Engineer: Which surface does this nanobody cover on its target, a DUF493 domain-containing protein from Chlorobiales?

Target: MKDISFDRLQARLDEEKYPSPFVFKFIAPLERVNDVIKIFNPSPVTTKSSRNGNYISVTAELEMHSSSEIISIYRAASAIDGVILL

Starting nanobody: QVQLVESGGGLVQAGGSLRLSCAASGSPIGLNNVGWYRQAPGKQRELVAAIFLLVEDKYADSVKGRFTLSRDNAKNTVYLQMNSLKPEDTAVYYCNVKGPRSYWGQGTQVTVSS

Here is the predicted structure of the unmutated complex.
Amino acid sequence: MKDISFDRLQARLDEEKYPSPFVFKFIAPLERVNDVIKIFNPSPVTTKSSRNGNYISVTAELEMHSSSEIISIYRAASAIDGVILL
Amino acid sequence: QVQLVESGGGLVQAGGSLRLSCAASGSPIGLNNVGWYRQAPGKQRELVAAIFLLVEDKYADSVKGRFTLSRDNAKNTVYLQMNSLKPEDTAVYYCNVKGPRSYWGQGTQVTVSS
């Protein structure tokens, strides 16, 4: 999403207390899903295929220690073509 | 494990107001997508309003301008302020939190008399 302001998102995330569990959900084209999974290595992820198999949802629950850590993961995912941040 | 407790429902005359509360435990409200859904007798559960982490809040067209979401992170609670209530707003209202899966409260009844 081109409209995500990471500064605004970080300001909102800074209102929270850490460490905290946090759930990331991304939708990736099949050809990009391994790039998304690598963001989380070695942490496990859950994947689920779309009806046609062309898109894969990737879900990861991690303990986050700061808003900057969360933002870093969102930035990495947003740099992968065709990945949707949920 | 996420647990959600809704409160604030009741009987109110048309034109009146109610404020619903959803107190969460087991997950911070501010780090999750959260929302209110409602289900009237014989109808499917429908989205009323939601707070999203990444995008703008969403309201059902039927409630825009009348209902307002807010949250209090210190209390881990999300609120739905319902103004200008109409009989068609009568339903059980459910709080929903999206974690690894959807979590739902038990619901709070809102009844709007004409």

Analyst: It covers a helical face bearing L9, R12, L13 and E15, the loop at E16, strand residues F22, V23 and K25, and nearby Y74, L85 and L86. Numbering runs sequentially along each chain, without an antibody scheme. All structures and outcomes here are computed, not measured.

Engineer: Take L31I+G99L in the binder. L31 in CDR1 lies against target E16 and F22, and G99 in CDR3 makes a backbone hydrogen bond to target K25.

Analyst: Predicted affinity falls. I31 keeps both partners, but L99 has no stable contact and binder P100 leaves target V23. CDR3 may be dislodged, though the edits aren't separated.

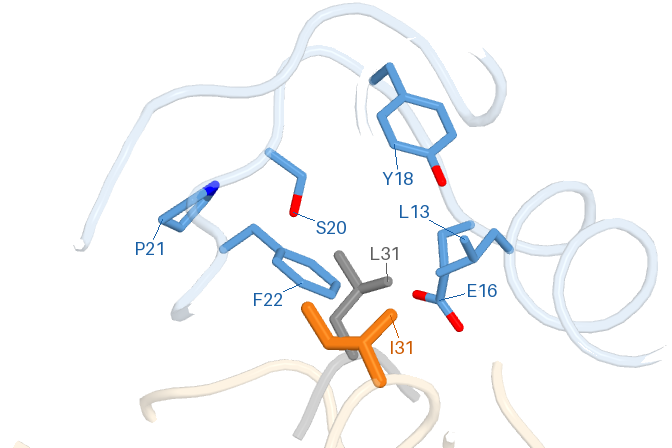
L31I by target E16 and F22, with the old side chain gray, the new one orange and target residues blue. Throughout, dashed lines are the polar contacts of just the one model drawn; some don't hold up in repeat predictions, and the text doesn't count them.

Engineer: What about L53F? This CDR2 leucine nestles against target L9, L13 and F22.

Analyst: The candidate is predicted to bind much more weakly, with no reliable placement on the target. The ring may be too bulky for this hydrophobic site.

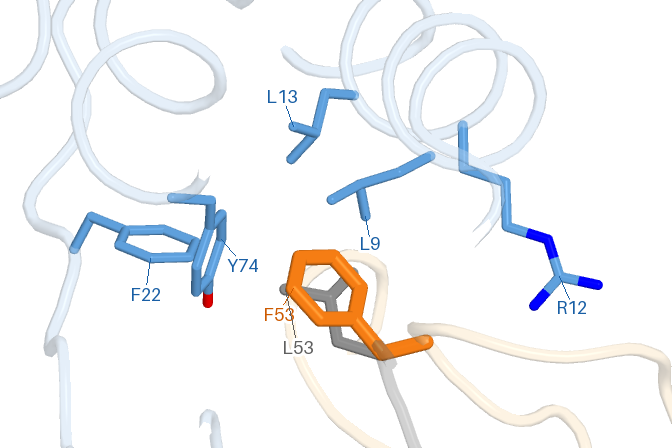
L53F among target L9, L13 and F22.

Engineer: And G30Y+L31V? G30 grazes target E16, while L31 meets E16 and F22.

Analyst: Predicted affinity drops sharply, and the binding arrangement is uncertain. Losing glycine's flexibility or leucine's reach could be responsible.

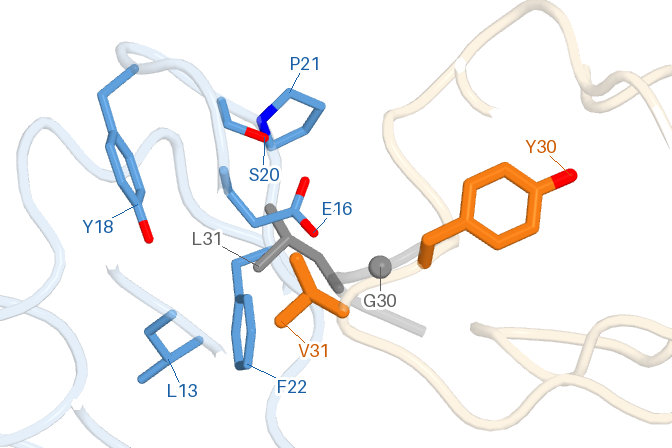
G30Y+L31V near target E16 and F22.

Engineer: How does P28T+P100L fare? P28 in CDR1 brushes target E16 and S20, and P100 rests on target V23.

Analyst: Predicted affinity rises, making this the parent sequence. T28 stays peripheral, while L100 reaches target E61 as well as V23. Wider coverage of the strands may help, but so might removing either proline.

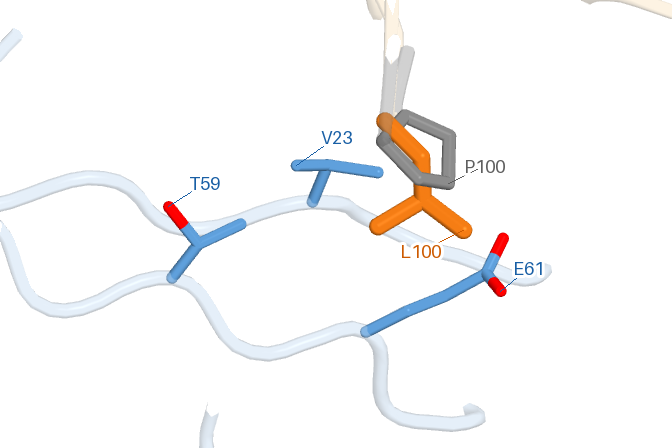
P100L beside target V23, T59 and E61.

Engineer: Consider G30I+F52Y. G30 skims target E16, and the backbone of F52 in CDR2 hydrogen-bonds to target R12.

Analyst: A large fall in predicted affinity follows, without a dependable structure for the complex. Either enlarged residue could crowd its loop.

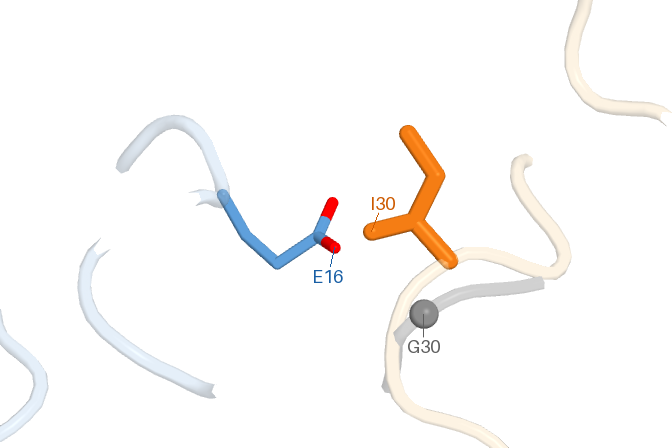
G30I overlaid on the parent's pose near target E16.

Engineer: What does F52L do, at that same link to target R12?

Analyst: It is predicted to bind more tightly and becomes the parent sequence. The backbone bond stays, and binder E56 gains a salt bridge to target K2. Leucine may help indirectly, by letting CDR2 settle differently.

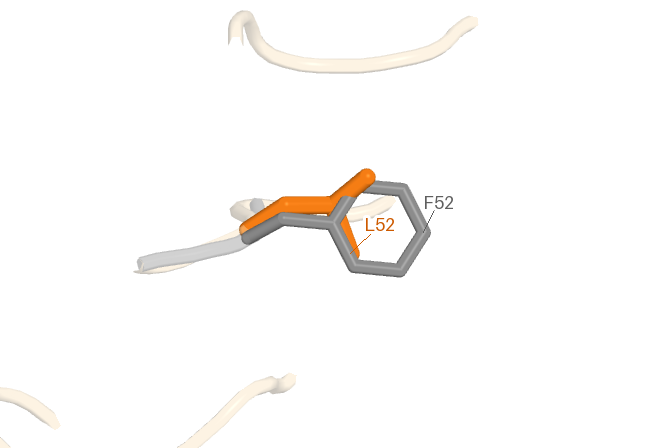
F52L, with no target residue near enough to draw.

Engineer: Then L53E? L53 touches target L9, L13 and F22, and now bonds to target R8 through its backbone.

Analyst: Predicted affinity falls steeply, and no convincing pose emerges. Burying a carboxylate among hydrophobic side chains is probably costly.

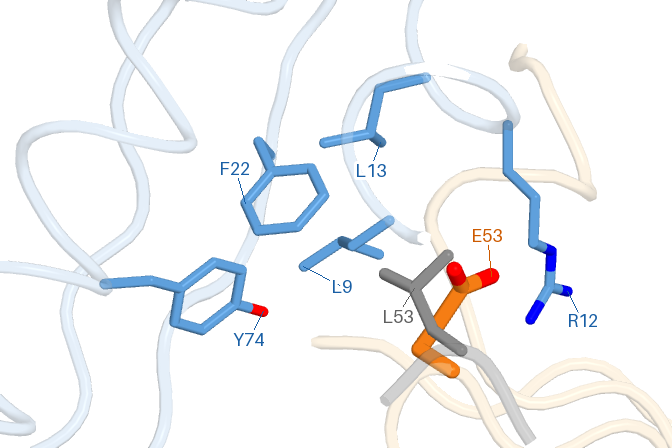
L53E among target L9, R12, L13 and F22.

Engineer: How about L53I+L54K? L53 has those same partners, and L54 sits among target I4, L9, Y74, L85 and L86.

Analyst: This candidate is predicted to bind far more weakly. I53 retains only F22. K54 hydrogen-bonds to the L86 backbone but loses I4 and L85, and the bridge to target K2 goes. Both edits seem to erode hydrophobic packing.

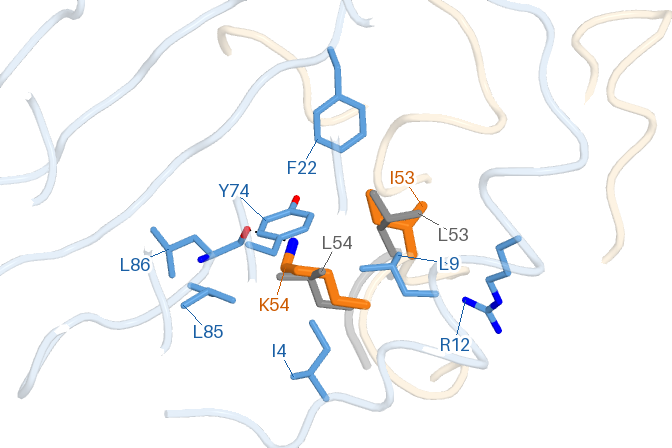
L53I+L54K by target L9, F22, Y74 and L86.

Engineer: Take T28K+G99S. T28 lightly touches target E16 and S20, and G99 holds target K25 by its backbone.

Analyst: Predicted affinity rises, and both edits join the parent sequence. K28 hydrogen-bonds to target S20 and the K17 backbone, while S99 keeps the K25 bond. Binder G30 and N32 gain backbone bonds to target R12, though framework R71 loses its salt bridge to target E16. CDR1 looks better anchored, but neither edit can be credited alone.

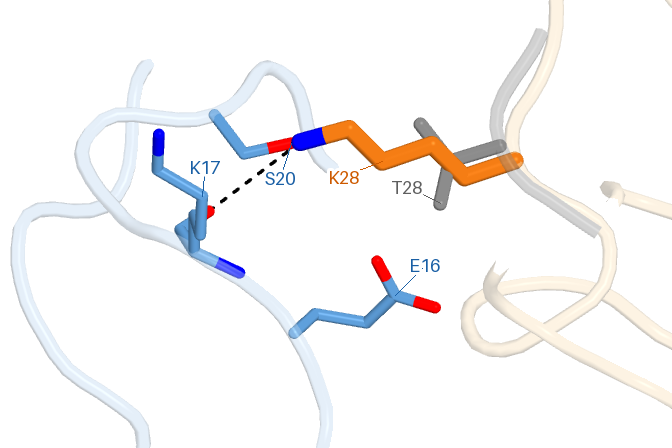
T28K beside target E16, K17 and S20.

Engineer: And N32H+K98D? N32 in CDR1 has that backbone bond to target R12, while K98 in CDR3 has no lasting contact.

Analyst: Predicted affinity is essentially unchanged, so the parent sequence stays. H32 keeps the bond and adds target V23, and D98 forms a salt bridge with target K25. The cost of shedding water may offset these gains.

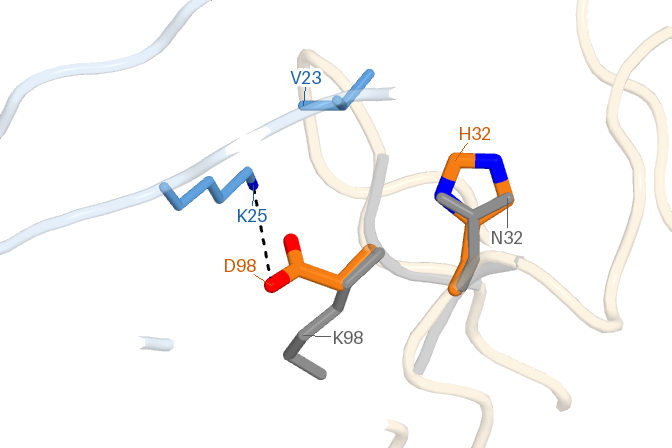
N32H+K98D near target V23 and K25.

Engineer: What of L52Y+L54G? The L52 backbone bonds to target R12. L54 fills its hydrophobic patch and bonds to target R8 through its backbone.

Analyst: The predicted loss of affinity is large. Y52 keeps its bond, but G54 has only a backbone bond to target S5. Target R12 loses binder G30, N32 and L53, and pairs with binder D57. Emptying the patch plausibly shifts the interface.

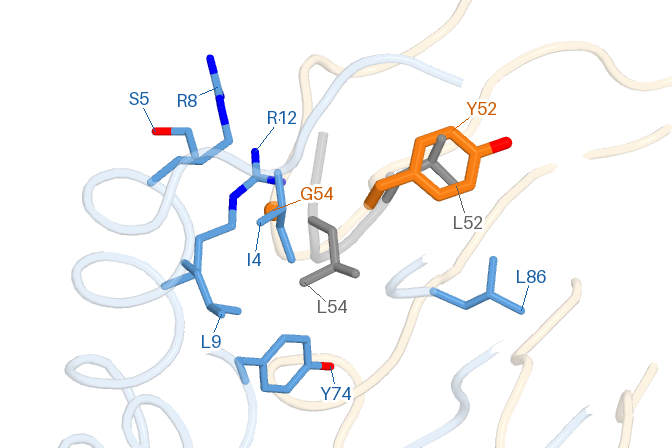
L52Y+L54G near target S5, R12, Y74 and L86.

Engineer: Consider V55E+S99R. V55 in CDR2 touches target K2 and makes a backbone bond to target R8; S99 bonds to target K25.

Analyst: It is predicted to bind much more weakly. E55 only grazes target R12. R99 trades K25 for hydrogen bonds to target Y74 and the V23 and L86 backbones, while G30 and N32 release R12. The new bonds apparently don't repay the disruption.

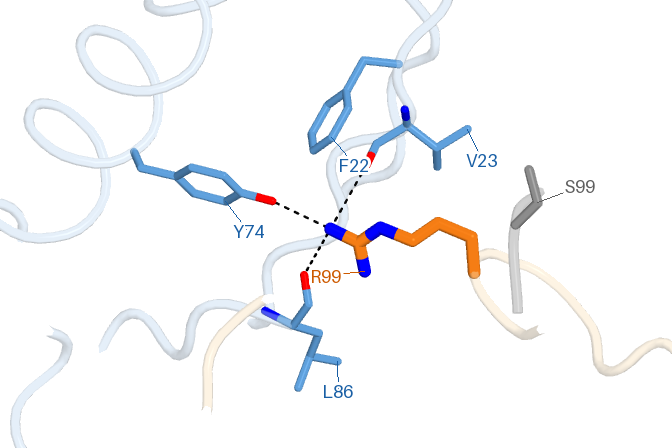
S99R among target F22, V23, Y74 and L86.

Engineer: How does E56W do? This CDR2 glutamate now makes only glancing contact with target R8.

Analyst: Predicted affinity falls sharply. W56 lies against R8, but G30 and N32 lose target R12, and L54 loses target I4. The large ring may pull the binder out of position.

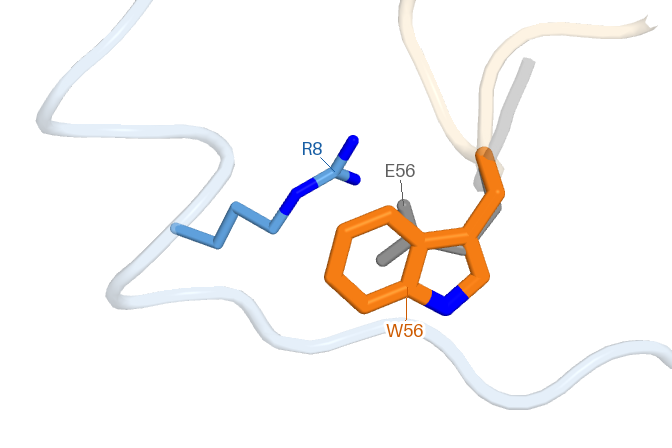
E56W beside target R8.

Engineer: And L54N, where leucine meets target I4, L9, Y74, L85 and L86?

Analyst: Binding is predicted to be far weaker. N54 makes just a hydrogen bond to the L86 backbone, and target R12 again swaps binder G30, N32 and L53 for D57. This edit is isolated, which suggests the patch needs a nonpolar side chain.

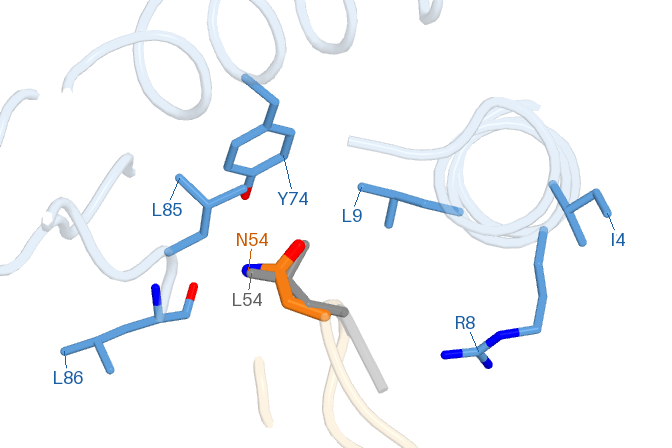
L54N by target I4, L9, Y74, L85 and L86.

Engineer: What about G30H+L53D? The G30 backbone bonds to target R12, and L53 now leans on target L9, R12 and F22.

Analyst: Predicted affinity plunges, and the pose is unresolved. Aspartate probably suits this site as poorly as glutamate, though histidine may contribute.

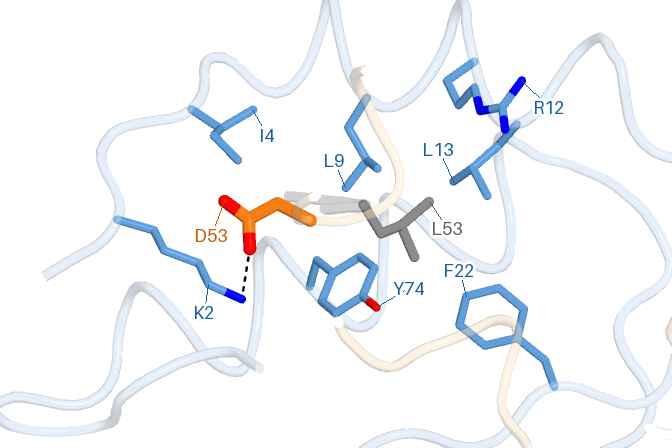
L53D among target L9, R12, L13 and F22.

Engineer: Then L52F+S99E? Their backbones bond to target R12 and K25 respectively.

Analyst: The candidate is predicted to bind much more weakly. F52 bonds to target R8 and R12, but E99 finds no stable partner, and L100 loses target E61. This reverses a favorable edit at 52, and glutamate may also unsettle CDR3.

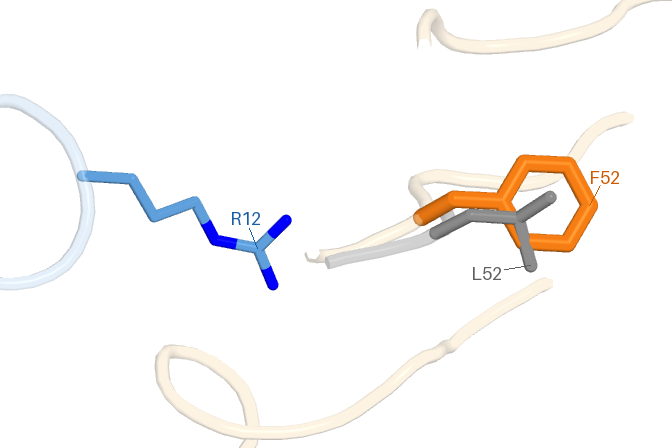
L52F near target R12.

Engineer: How does L53Y fare against target L9, R12 and F22?

Analyst: Predicted affinity falls a long way. Y53 touches target L9, L13 and F22 and makes a backbone bond to R12, but G30 and N32 lose R12, and L54 loses target I4. As with phenylalanine, bulk is a likely cause.

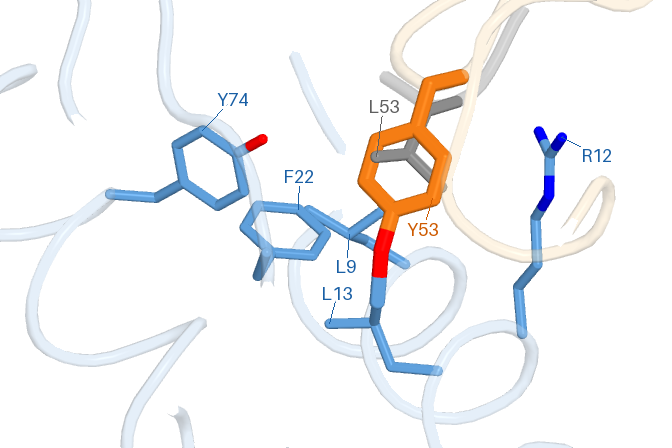
L53Y among target L9, R12, L13 and F22.

Engineer: Take L54V+L100I. L54 occupies the patch around target Y74, and L100 contacts target V23 and E61.

Analyst: Predicted affinity holds about level, and the parent sequence stands. V54 keeps target I4, Y74 and L85, while I100 only skims the strands. Staying hydrophobic may be enough, despite the thinner contacts.

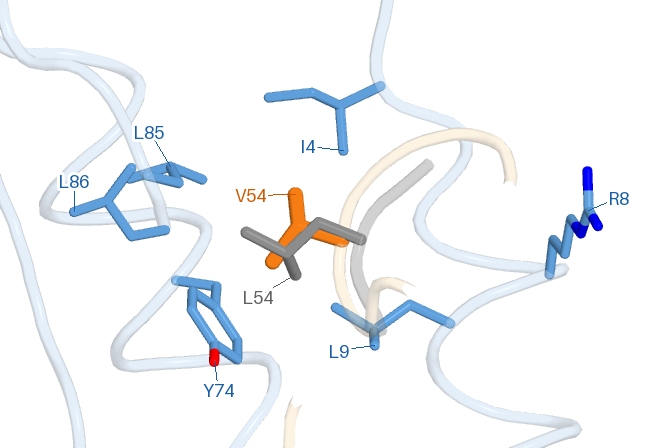
L54V by target I4, Y74 and L85.

Engineer: And I51V+E56D? In CDR2, I51 brushes target R12 and E56 brushes target R8.

Analyst: There is no real change in predicted affinity, so neither is kept. V51 remains marginal, and D56 forms a salt bridge with R8, perhaps too exposed to add much.

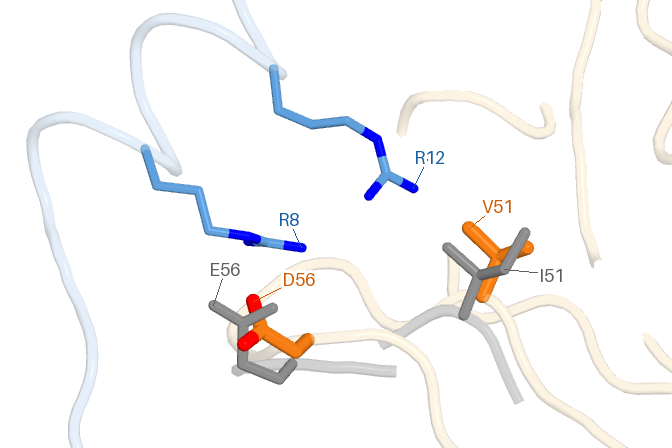
I51V+E56D near target R8 and R12.

Engineer: Which design comes out best?

Analyst: The one carrying P28K+F52L+G99S+P100L relative to the start. It is predicted to bind far more tightly, with a confidently modelled interface.

Final nanobody: QVQLVESGGGLVQAGGSLRLSCAASGSKIGLNNVGWYRQAPGKQRELVAAILLLVEDKYADSVKGRFTLSRDNAKNTVYLQMNSLKPEDTAVYYCNVKSLRSYWGQGTQVTVSS

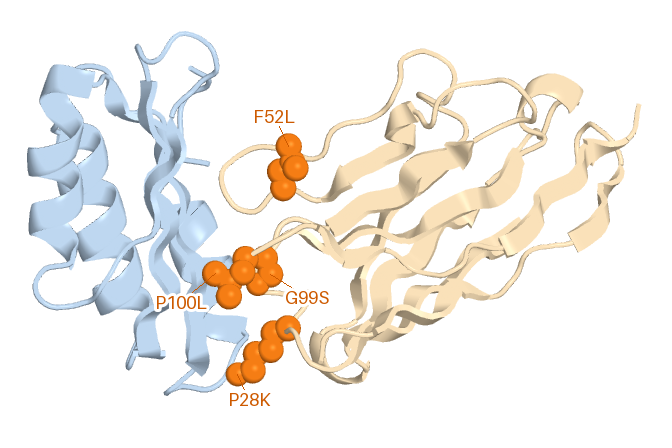
The final complex, with the target pale blue, the binder pale orange and the changed side chains as orange spheres.

Engineer: So what does this target want from a binder?

Analyst: The predictions favor an aliphatic core: binder L53 against target L9, R12 and F22, and L54, or possibly valine, in the patch around target Y74. Binder backbone at 29, 30, 32 and 52 holds target R12, with leucine preferred at 52. Binder L31 covers target E16 and F22, and framework R71 and N73 engage target E15.

At the edges, they favor K28 by target K17 and S20, a small residue at 99 by target K25, and leucine or isoleucine at 100 by target V23, although these come from paired edits. They disfavor aromatic or acidic residues at 53, polar ones at 54 and tryptophan at 56. Glycine is the safer choice at 30, though it is never replaced alone. An added salt bridge does not by itself promise higher predicted affinity, and candidates that break the CDR1 backbone bonds to target R12 consistently fare poorly.